Editing a nanobody against ribosomal protein uL24

The starting design is a 117-residue nanobody modelled side-on against the bacterial large ribosomal subunit protein uL24, touching it with both loops and framework. All structures and outcomes here are computed from models of the interface, not measured. Numbering is sequential along each chain.

Target: MGMRIKKDDTVKVISGEYKGKIGKVLKTLPKEGKVIIEGVNFTKRHQRPTNQYREGGIIEREAPIYACKVMVVCPNCDKPTRVGHKKLESGEKVRVCKKCGEIIDKV

Starting nanobody: QVQLQESGGGLVQAGGSLRLSCKASGIISDFSTVTWYRQAPGKERELVALILSSGESNTVDSVKGRFTISRDNVQNTVYLEMNNLKPEDTAVYYCNAKRRRTREDYWGQGTQVTVSS

Predicted structure:
């Protein structure tokens, strides 16, 4: 069925080194079961010099973390929540907040 | 129509402080998340801090201990207090608010912060 977490979700990290951090999902990596969260898990990379970029440098980017370490923050009740699913009359499947019952996805 | 307006920017010497405001013209409780971003010339926009309607908040590590985000629902305003400013903090600061049910993002026009050495 695909990952319970989608791009542009607000999520909260519930375990691990970054527990308590909140951010927007920039990208999901379904094959790895990971997500990239804005503002979470920055890594420094030293970019080696090349013919075009003669002076290497340190760049920082958010690195993936396991999706099992995060929960969706419901945009309607603002609480970390498990998600349920339901099917709309259009046939579209949407996620619902198990705490307040509201639809989480844009419809 | 909802509008966001940033204010409080300006020129300040290194080590100084500024308090940015993001005021909403609509009802602030209609928004789930308010976020401060910044963008320096020639660089990508980057996250600075966010705050949920619950008051729960987060700042990025690069400004941790120096910047604080807070929310005043009565005044419909979100603040970013910036202390111990560094030249690297020079940027246009934008606030973004995400409307609940529709998930639409609203942006302010930005406020310039310039930190001189």
């Amino acid at each position: 069925m695909g990952m319970r977490i989608k791009k542009d979700d607000t999520v909260k990290v519930i375990s691990g080194e970054y527990k308590g951090k909140i951010g927007k999902v920039l990208k999901t990596l379904p094959k790895e079961g990971k997500v990239i969260i804005e503002g979470v898990n920055f890594t420094k990379r030293h970019q080696r010099p090349t013919n075009q970029y003669r002076e290497g440098g340190i760049i920082e980017r958010e690195a993936p973390i396991y999706a099992c370490k995060v929960m969706v923050v419901c945009p309607n009740c603002d609480k970390p929540t498990r998600v349920g699913h339901k099917k709309l009359e259009s046939g579209e499947k949407v996620r619902v907040c198990k705490k307040c019952g509201e639809i989480i996805d844009k419809v | 129509q909802v509008q966001l307006q940033e204010s409080g920017g300006g020129l300040v010497q290194a080590g100084g402080s500024l308090r940015l405001s993001c005021k909403a013209s609509g009802i602030i409780s209609d928004f789930s998340t308010v976020t401060w971003y910044r963008q320096a010339p020639g660089k990508e926009r980057e996250l600075v801090a966010l705050i949920l309607s619950s008051g729960e908040s987060n700042t990025v590590d690069s400004v941790k201990g120096r910047f604080t985000i807070s929310r005043d629902n009565v005044q419909n305003t979100v603040y970013l207090e910036m202390n111990n400013l560094k030249p690297e903090d020079t940027a246009v600061y934008y606030c973004n608010a995400k409307r609940r049910r529709t998930r639409e993002d609203y942006w302010g026009q930005g406020t310039q912060v310039t930190v001189s050495s």

CDR2 lies over a target strand carrying K21 and I22, and also reaches the target's K12 and D78. CDR1 and CDR3 meet the target loop running from P75 to D78, while framework residues Y37 and L47 rest against the target's E38. This design is the current lead as the trials begin.

Trial 1 is L50Y, replacing a CDR2 leucine that sits against the target's I22. The edit is predicted to destabilize the complex severely, and no reliable binding arrangement emerges. A long, rigid tyrosine probably cannot fit where leucine does.

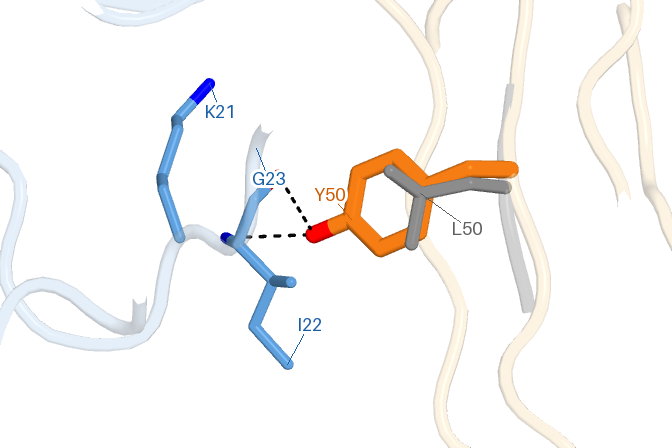
L50Y near target K21, I22 and G23, with the old side chain gray, the new one orange and target residues blue. Each close-up shows one of several predicted models, with close polar atoms joined by dashes; a bond that most other predictions lack is treated as absent in the text.

Trial 2 is S32Q/R100Y. In CDR1, S32 touches the target's P75. In CDR3, R100 hydrogen-bonds to the backbone of target P75 and N76 and forms a salt bridge with D78. Predicted affinity decreases. Q32 still meets P75, and Y100 leans on P75 and N76 without arginine's polar bonds. Losing those is the likely cost, though the edits are not separated.

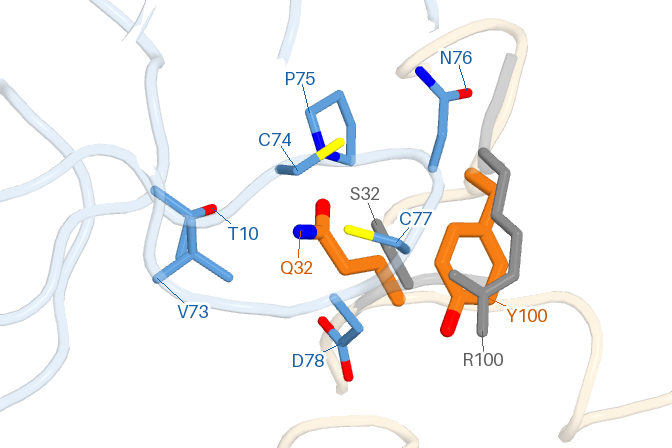
S32Q/R100Y beside target P75, N76 and D78.

Trial 3 is E56Q/T59S. E56 forms a salt bridge with the target's K12 and touches I22, while T59 only grazes K21. Predicted affinity is essentially unchanged. Q56 hydrogen-bonds to K12 and stays against I22, and the S59 backbone bonds to K21. A neutral partner for K12 seems acceptable, at least in this pairing.

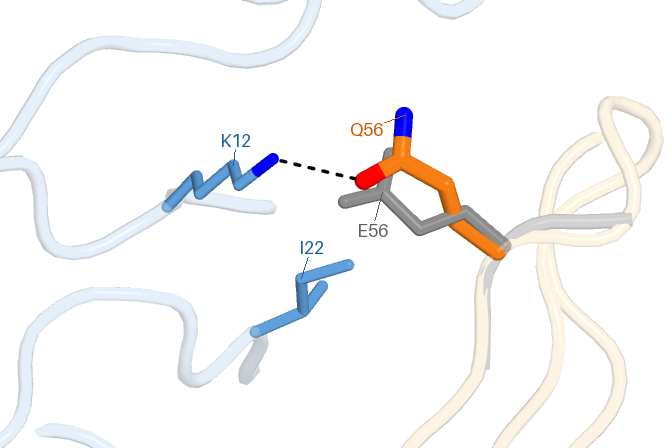
E56Q with target K12 and I22.

Trial 4 is N58E. The asparagine lies against target K21 and I22 and hydrogen-bonds to the I22 backbone. This variant is predicted to bind more weakly. E58 gains a salt bridge with K21 but lets go of I22. An exposed charge pair is apparently a poor trade for a backbone bond, which usually helps fix how two chains line up.

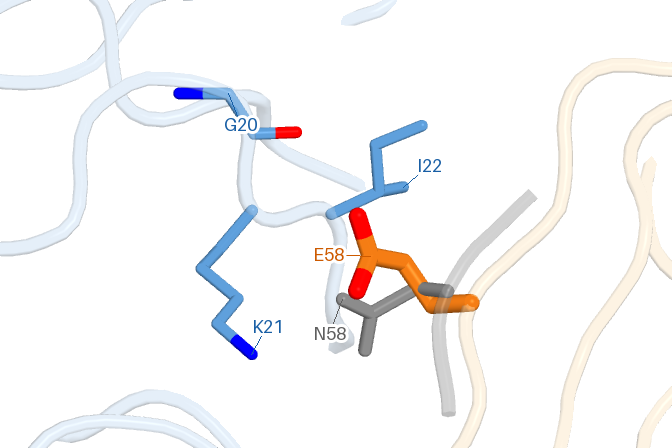
N58E beside target K21 and I22.

Trial 5, L50Y/L52Y, replaces both leucines resting on the target's I22. A large drop in affinity is predicted, with no dependable placement of the nanobody. L50Y does that alone, so this says little about position 52.

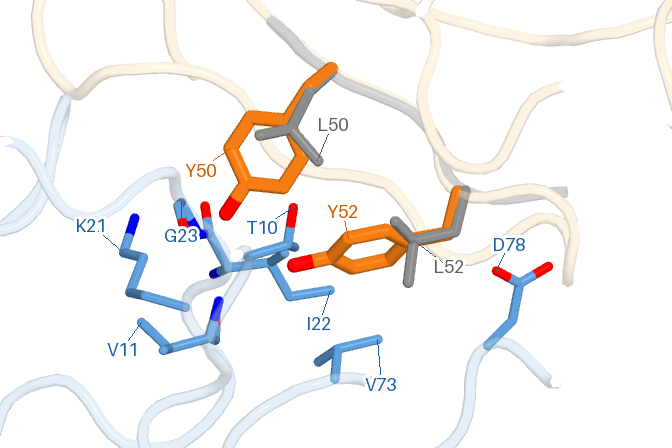
L50Y/L52Y laid onto the earlier design's pose, near target I22, G23 and V73.

Trial 6 is T33V, at a CDR1 threonine that brushes the target's T10. The edit is predicted to stabilize the complex, and it joins the current lead. V33 touches T10 just as lightly, so contacts don't explain the gain. Swapping a hydroxyl for a methyl may suit the local packing.

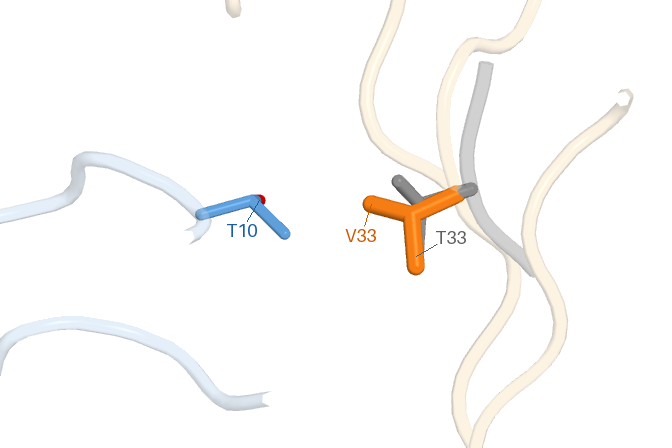
T33V near target T10.

Trial 7 is S54N, where the serine makes only glancing contact with the target's D78. It is expected neither to help nor to hurt, and is not kept. N54 settles against D78 and hydrogen-bonds to its backbone, but the bond may only repay the cost of taking these groups out of water.

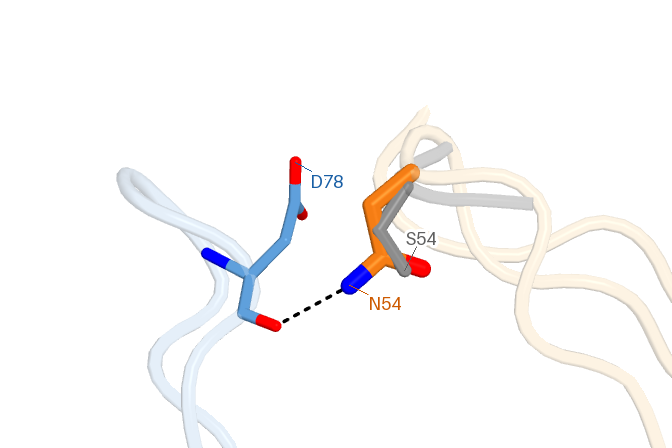
S54N with target D78.

Trial 8 is L52S/E56Y. Both old residues touch the target's I22, and E56 also pairs with K12. Together the edits are predicted to destabilize the complex. S52 hardly reaches I22, and Y56 lies on K12, I22 and P80 with no salt bridge. The binder's R103 also shifts from target D8 and D9 toward P75. Reduced hydrophobic cover on I22 and the lost polar bond to K12 could both contribute.

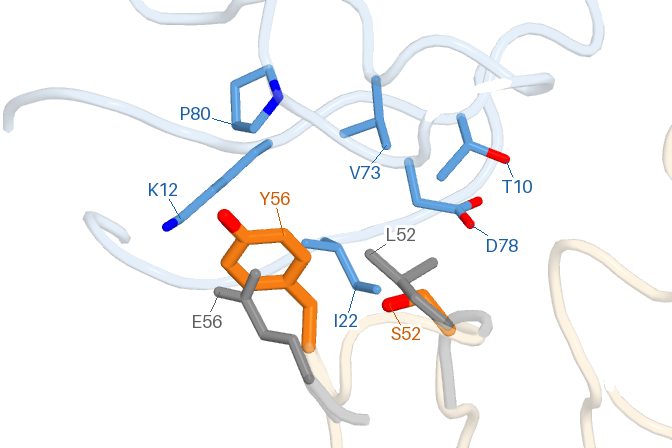
L52S/E56Y near target K12, I22 and P80.

Trial 9 is S57T, at a CDR2 serine with no consistent target contact. Predicted affinity holds steady, and the serine stays. T57 makes no lasting contact either, so its extra methyl probably has nothing to engage.

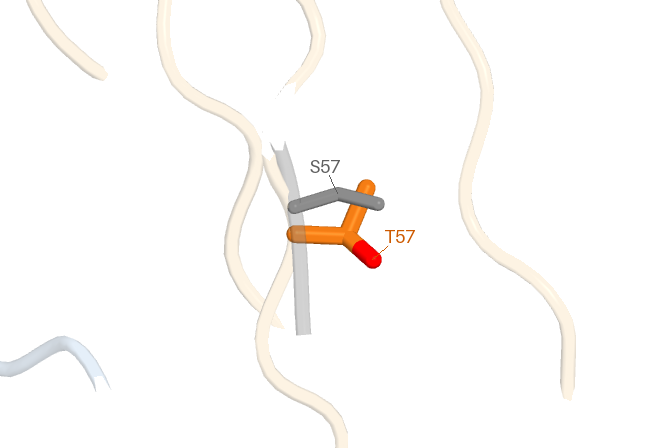
S57T, with no target residue close enough to draw.

Trial 10 is V34I/R99D, in CDR1 and CDR3, where neither old residue steadily touches the target. Predicted affinity increases, and both edits enter the current lead. The new residues also stay clear of the target, but the binder's R103 leaves target D8 and D9 to lie on P75 and bond to the I103 backbone. The effect may be indirect, through loop shape or less positive charge facing a lysine-rich target, and neither edit can be credited alone.

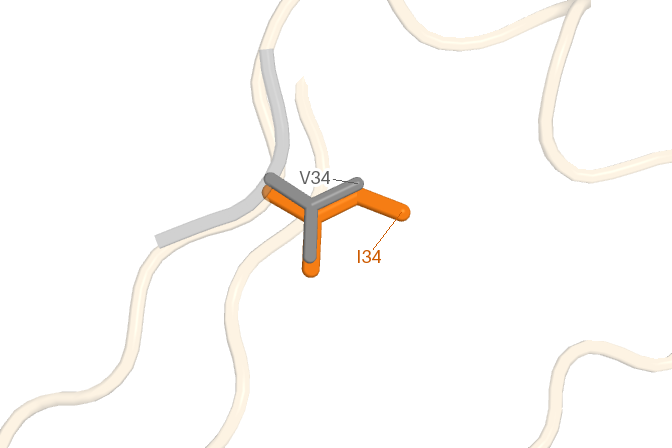
V34I, with no target residue near enough to show.

Trial 11 is S32I/L50F, changing the serine on target P75 and the leucine on target I22. The pair is predicted to bind far more weakly. F50 spreads over I22 and G23, I32 loses steady contact, and the binder's R100 releases N76. As with tyrosine, a ring at position 50 may push the surfaces out of alignment, although S32I could share the blame.

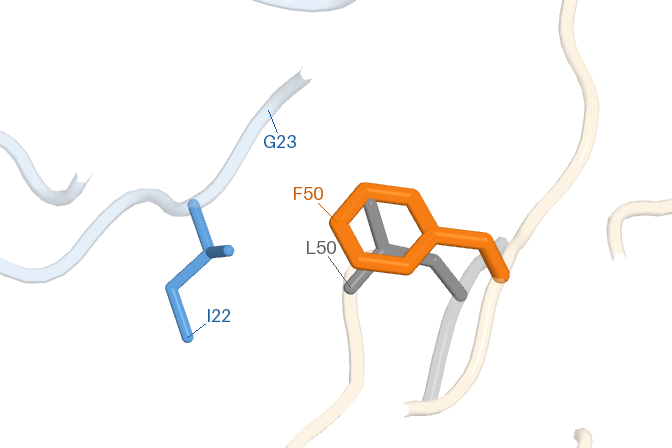
L50F against target I22 and G23.

Trial 12, S32R/L50Y, alters the same contacts with target P75 and I22. It is expected to hurt badly, and the model cannot settle on a complex. Tyrosine at position 50 is probably enough to explain this, leaving arginine's effect unknown.

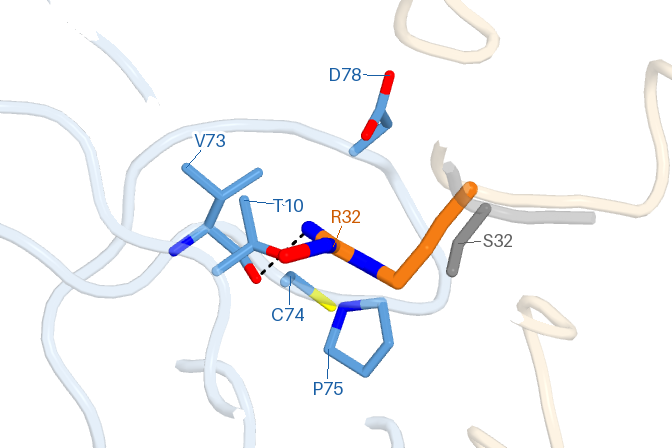
S32R near target V73, P75 and D78.

Trial 13 is D30R/S53G. D30 in CDR1 has no regular target contact, while S53 in CDR2 hydrogen-bonds to the target's D78. The variant is predicted to bind more tightly and becomes the current lead. R30 stays off the target and G53 only skims D78, but the binder's S54 backbone now bonds to D78. Glycine may let the turn approach more closely, though a contribution from D30R cannot be excluded.

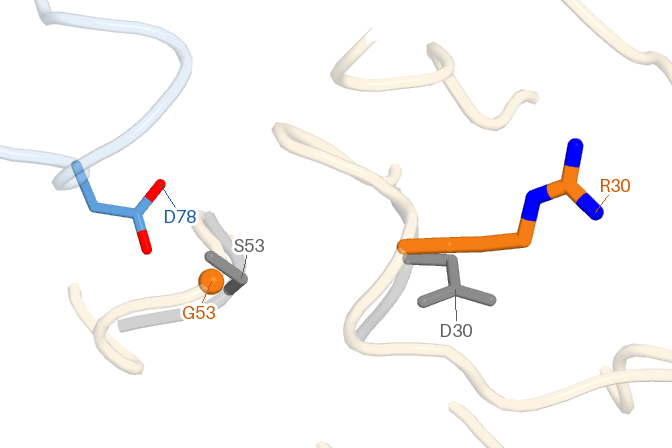
D30R/S53G, with target D78.

Trial 14 is G53T/S54L, replacing the glycine that skims target D78 and the serine whose backbone bonds to it. Predicted affinity decreases. Both new side chains press on D78, and the backbone bond disappears. Covering a carboxylate with mostly nonpolar bulk while removing a bonding partner is the likely problem.

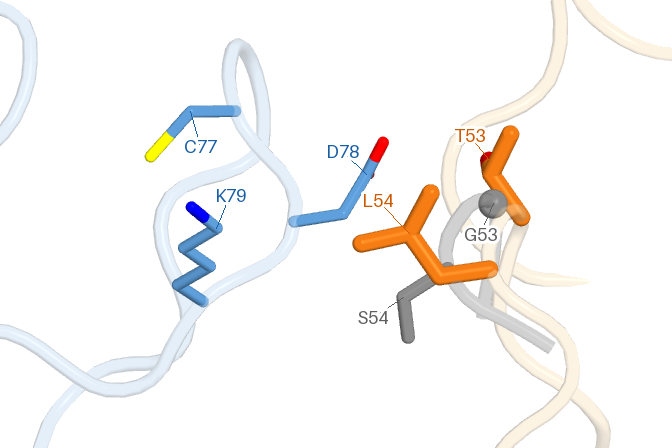
G53T/S54L beside target C77, D78 and K79.

Trial 15 is S54N/S57T. In the current lead, the S54 backbone bonds to target D78 and S57 lightly brushes I22. No appreciable change in affinity is predicted, so neither edit is kept. N54 retains that bond and adds one to the D78 backbone, while T57 remains marginal. Both positions seem to tolerate modest polar swaps.

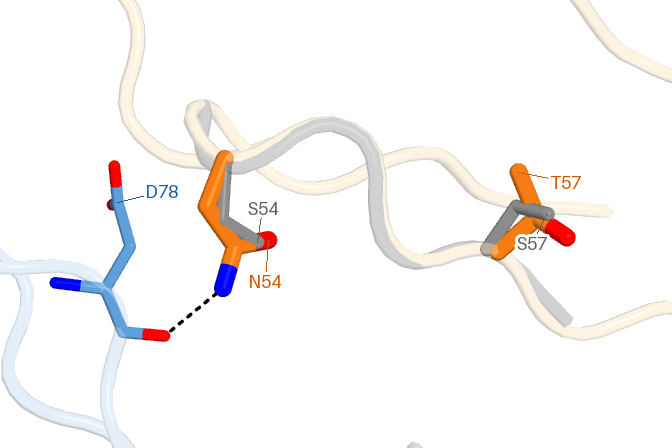
S54N/S57T, with target D78.

Trial 16 is L52K/E56Q, changing the leucine on target I22 and the glutamate that touches I22 and pairs with K12. The complex is predicted to be strongly destabilized. K52 stretches over I22 and V73 to the D78 backbone, and Q56 loses K12. Since E56Q was tolerated alongside T59S, suspicion falls on lysine, which brings positive charge to a hydrophobic patch near K12 just as that residue loses its acidic partner.

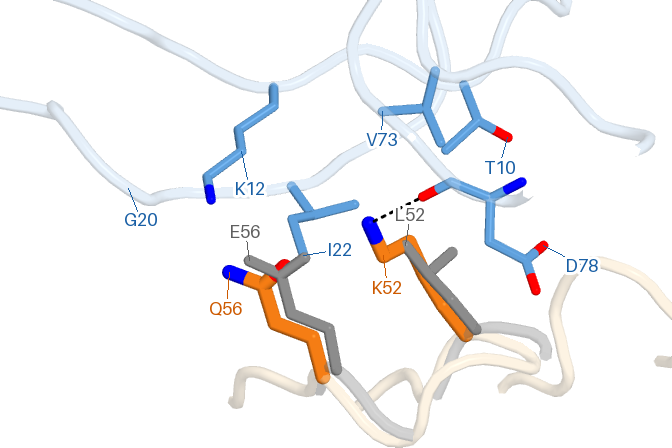
L52K/E56Q near target K12, I22, V73 and D78.

The best design overall comes from trial 13 and carries D30R/T33V/V34I/S53G/R99D. It is predicted to bind much more tightly than the start, with a confidently modelled interface, even though none of the new side chains makes a substantial target contact.

Final nanobody: QVQLQESGGGLVQAGGSLRLSCKASGIISRFSVITWYRQAPGKERELVALILGSGESNTVDSVKGRFTISRDNVQNTVYLEMNNLKPEDTAVYYCNAKDRRTREDYWGQGTQVTVSS

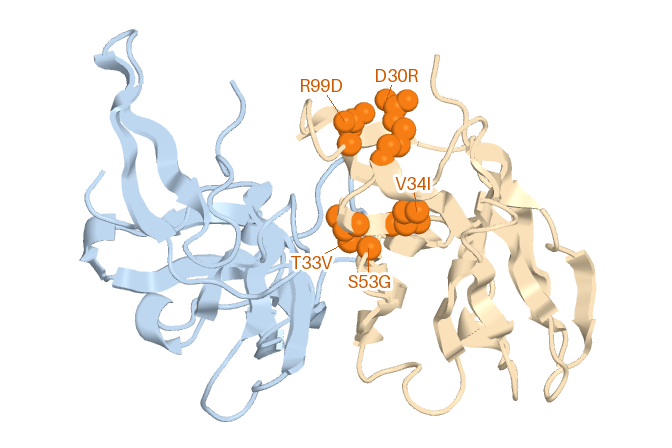
The whole final complex, with the target pale blue, the binder pale orange and side chains that differ from the start as orange spheres.

For this target, the predictions favor compact hydrophobic cover on I22, supplied by the binder's L50 and L52, with N58 bonding to the I22 backbone and E56 offering K12 a polar partner. At the target's P75 to D78 loop, they favor the binder's R100 for its backbone bonds and salt bridge, a small S32, and a glycine at 53 followed by a small polar residue whose backbone can reach D78. Valine is preferred to threonine at binder position 33. The binder's Y37 and L47 on target E38, D61 on K21 and R103 on P75 and K106 complete much of the interface, but are not tested by edits.

The predictions argue most clearly against an aromatic ring at binder position 50, and against trading the backbone bond at 58 for a salt bridge. On evidence from paired edits, they also disfavor serine or lysine at 52, tyrosine at 100, and nonpolar bulk against the target's D78.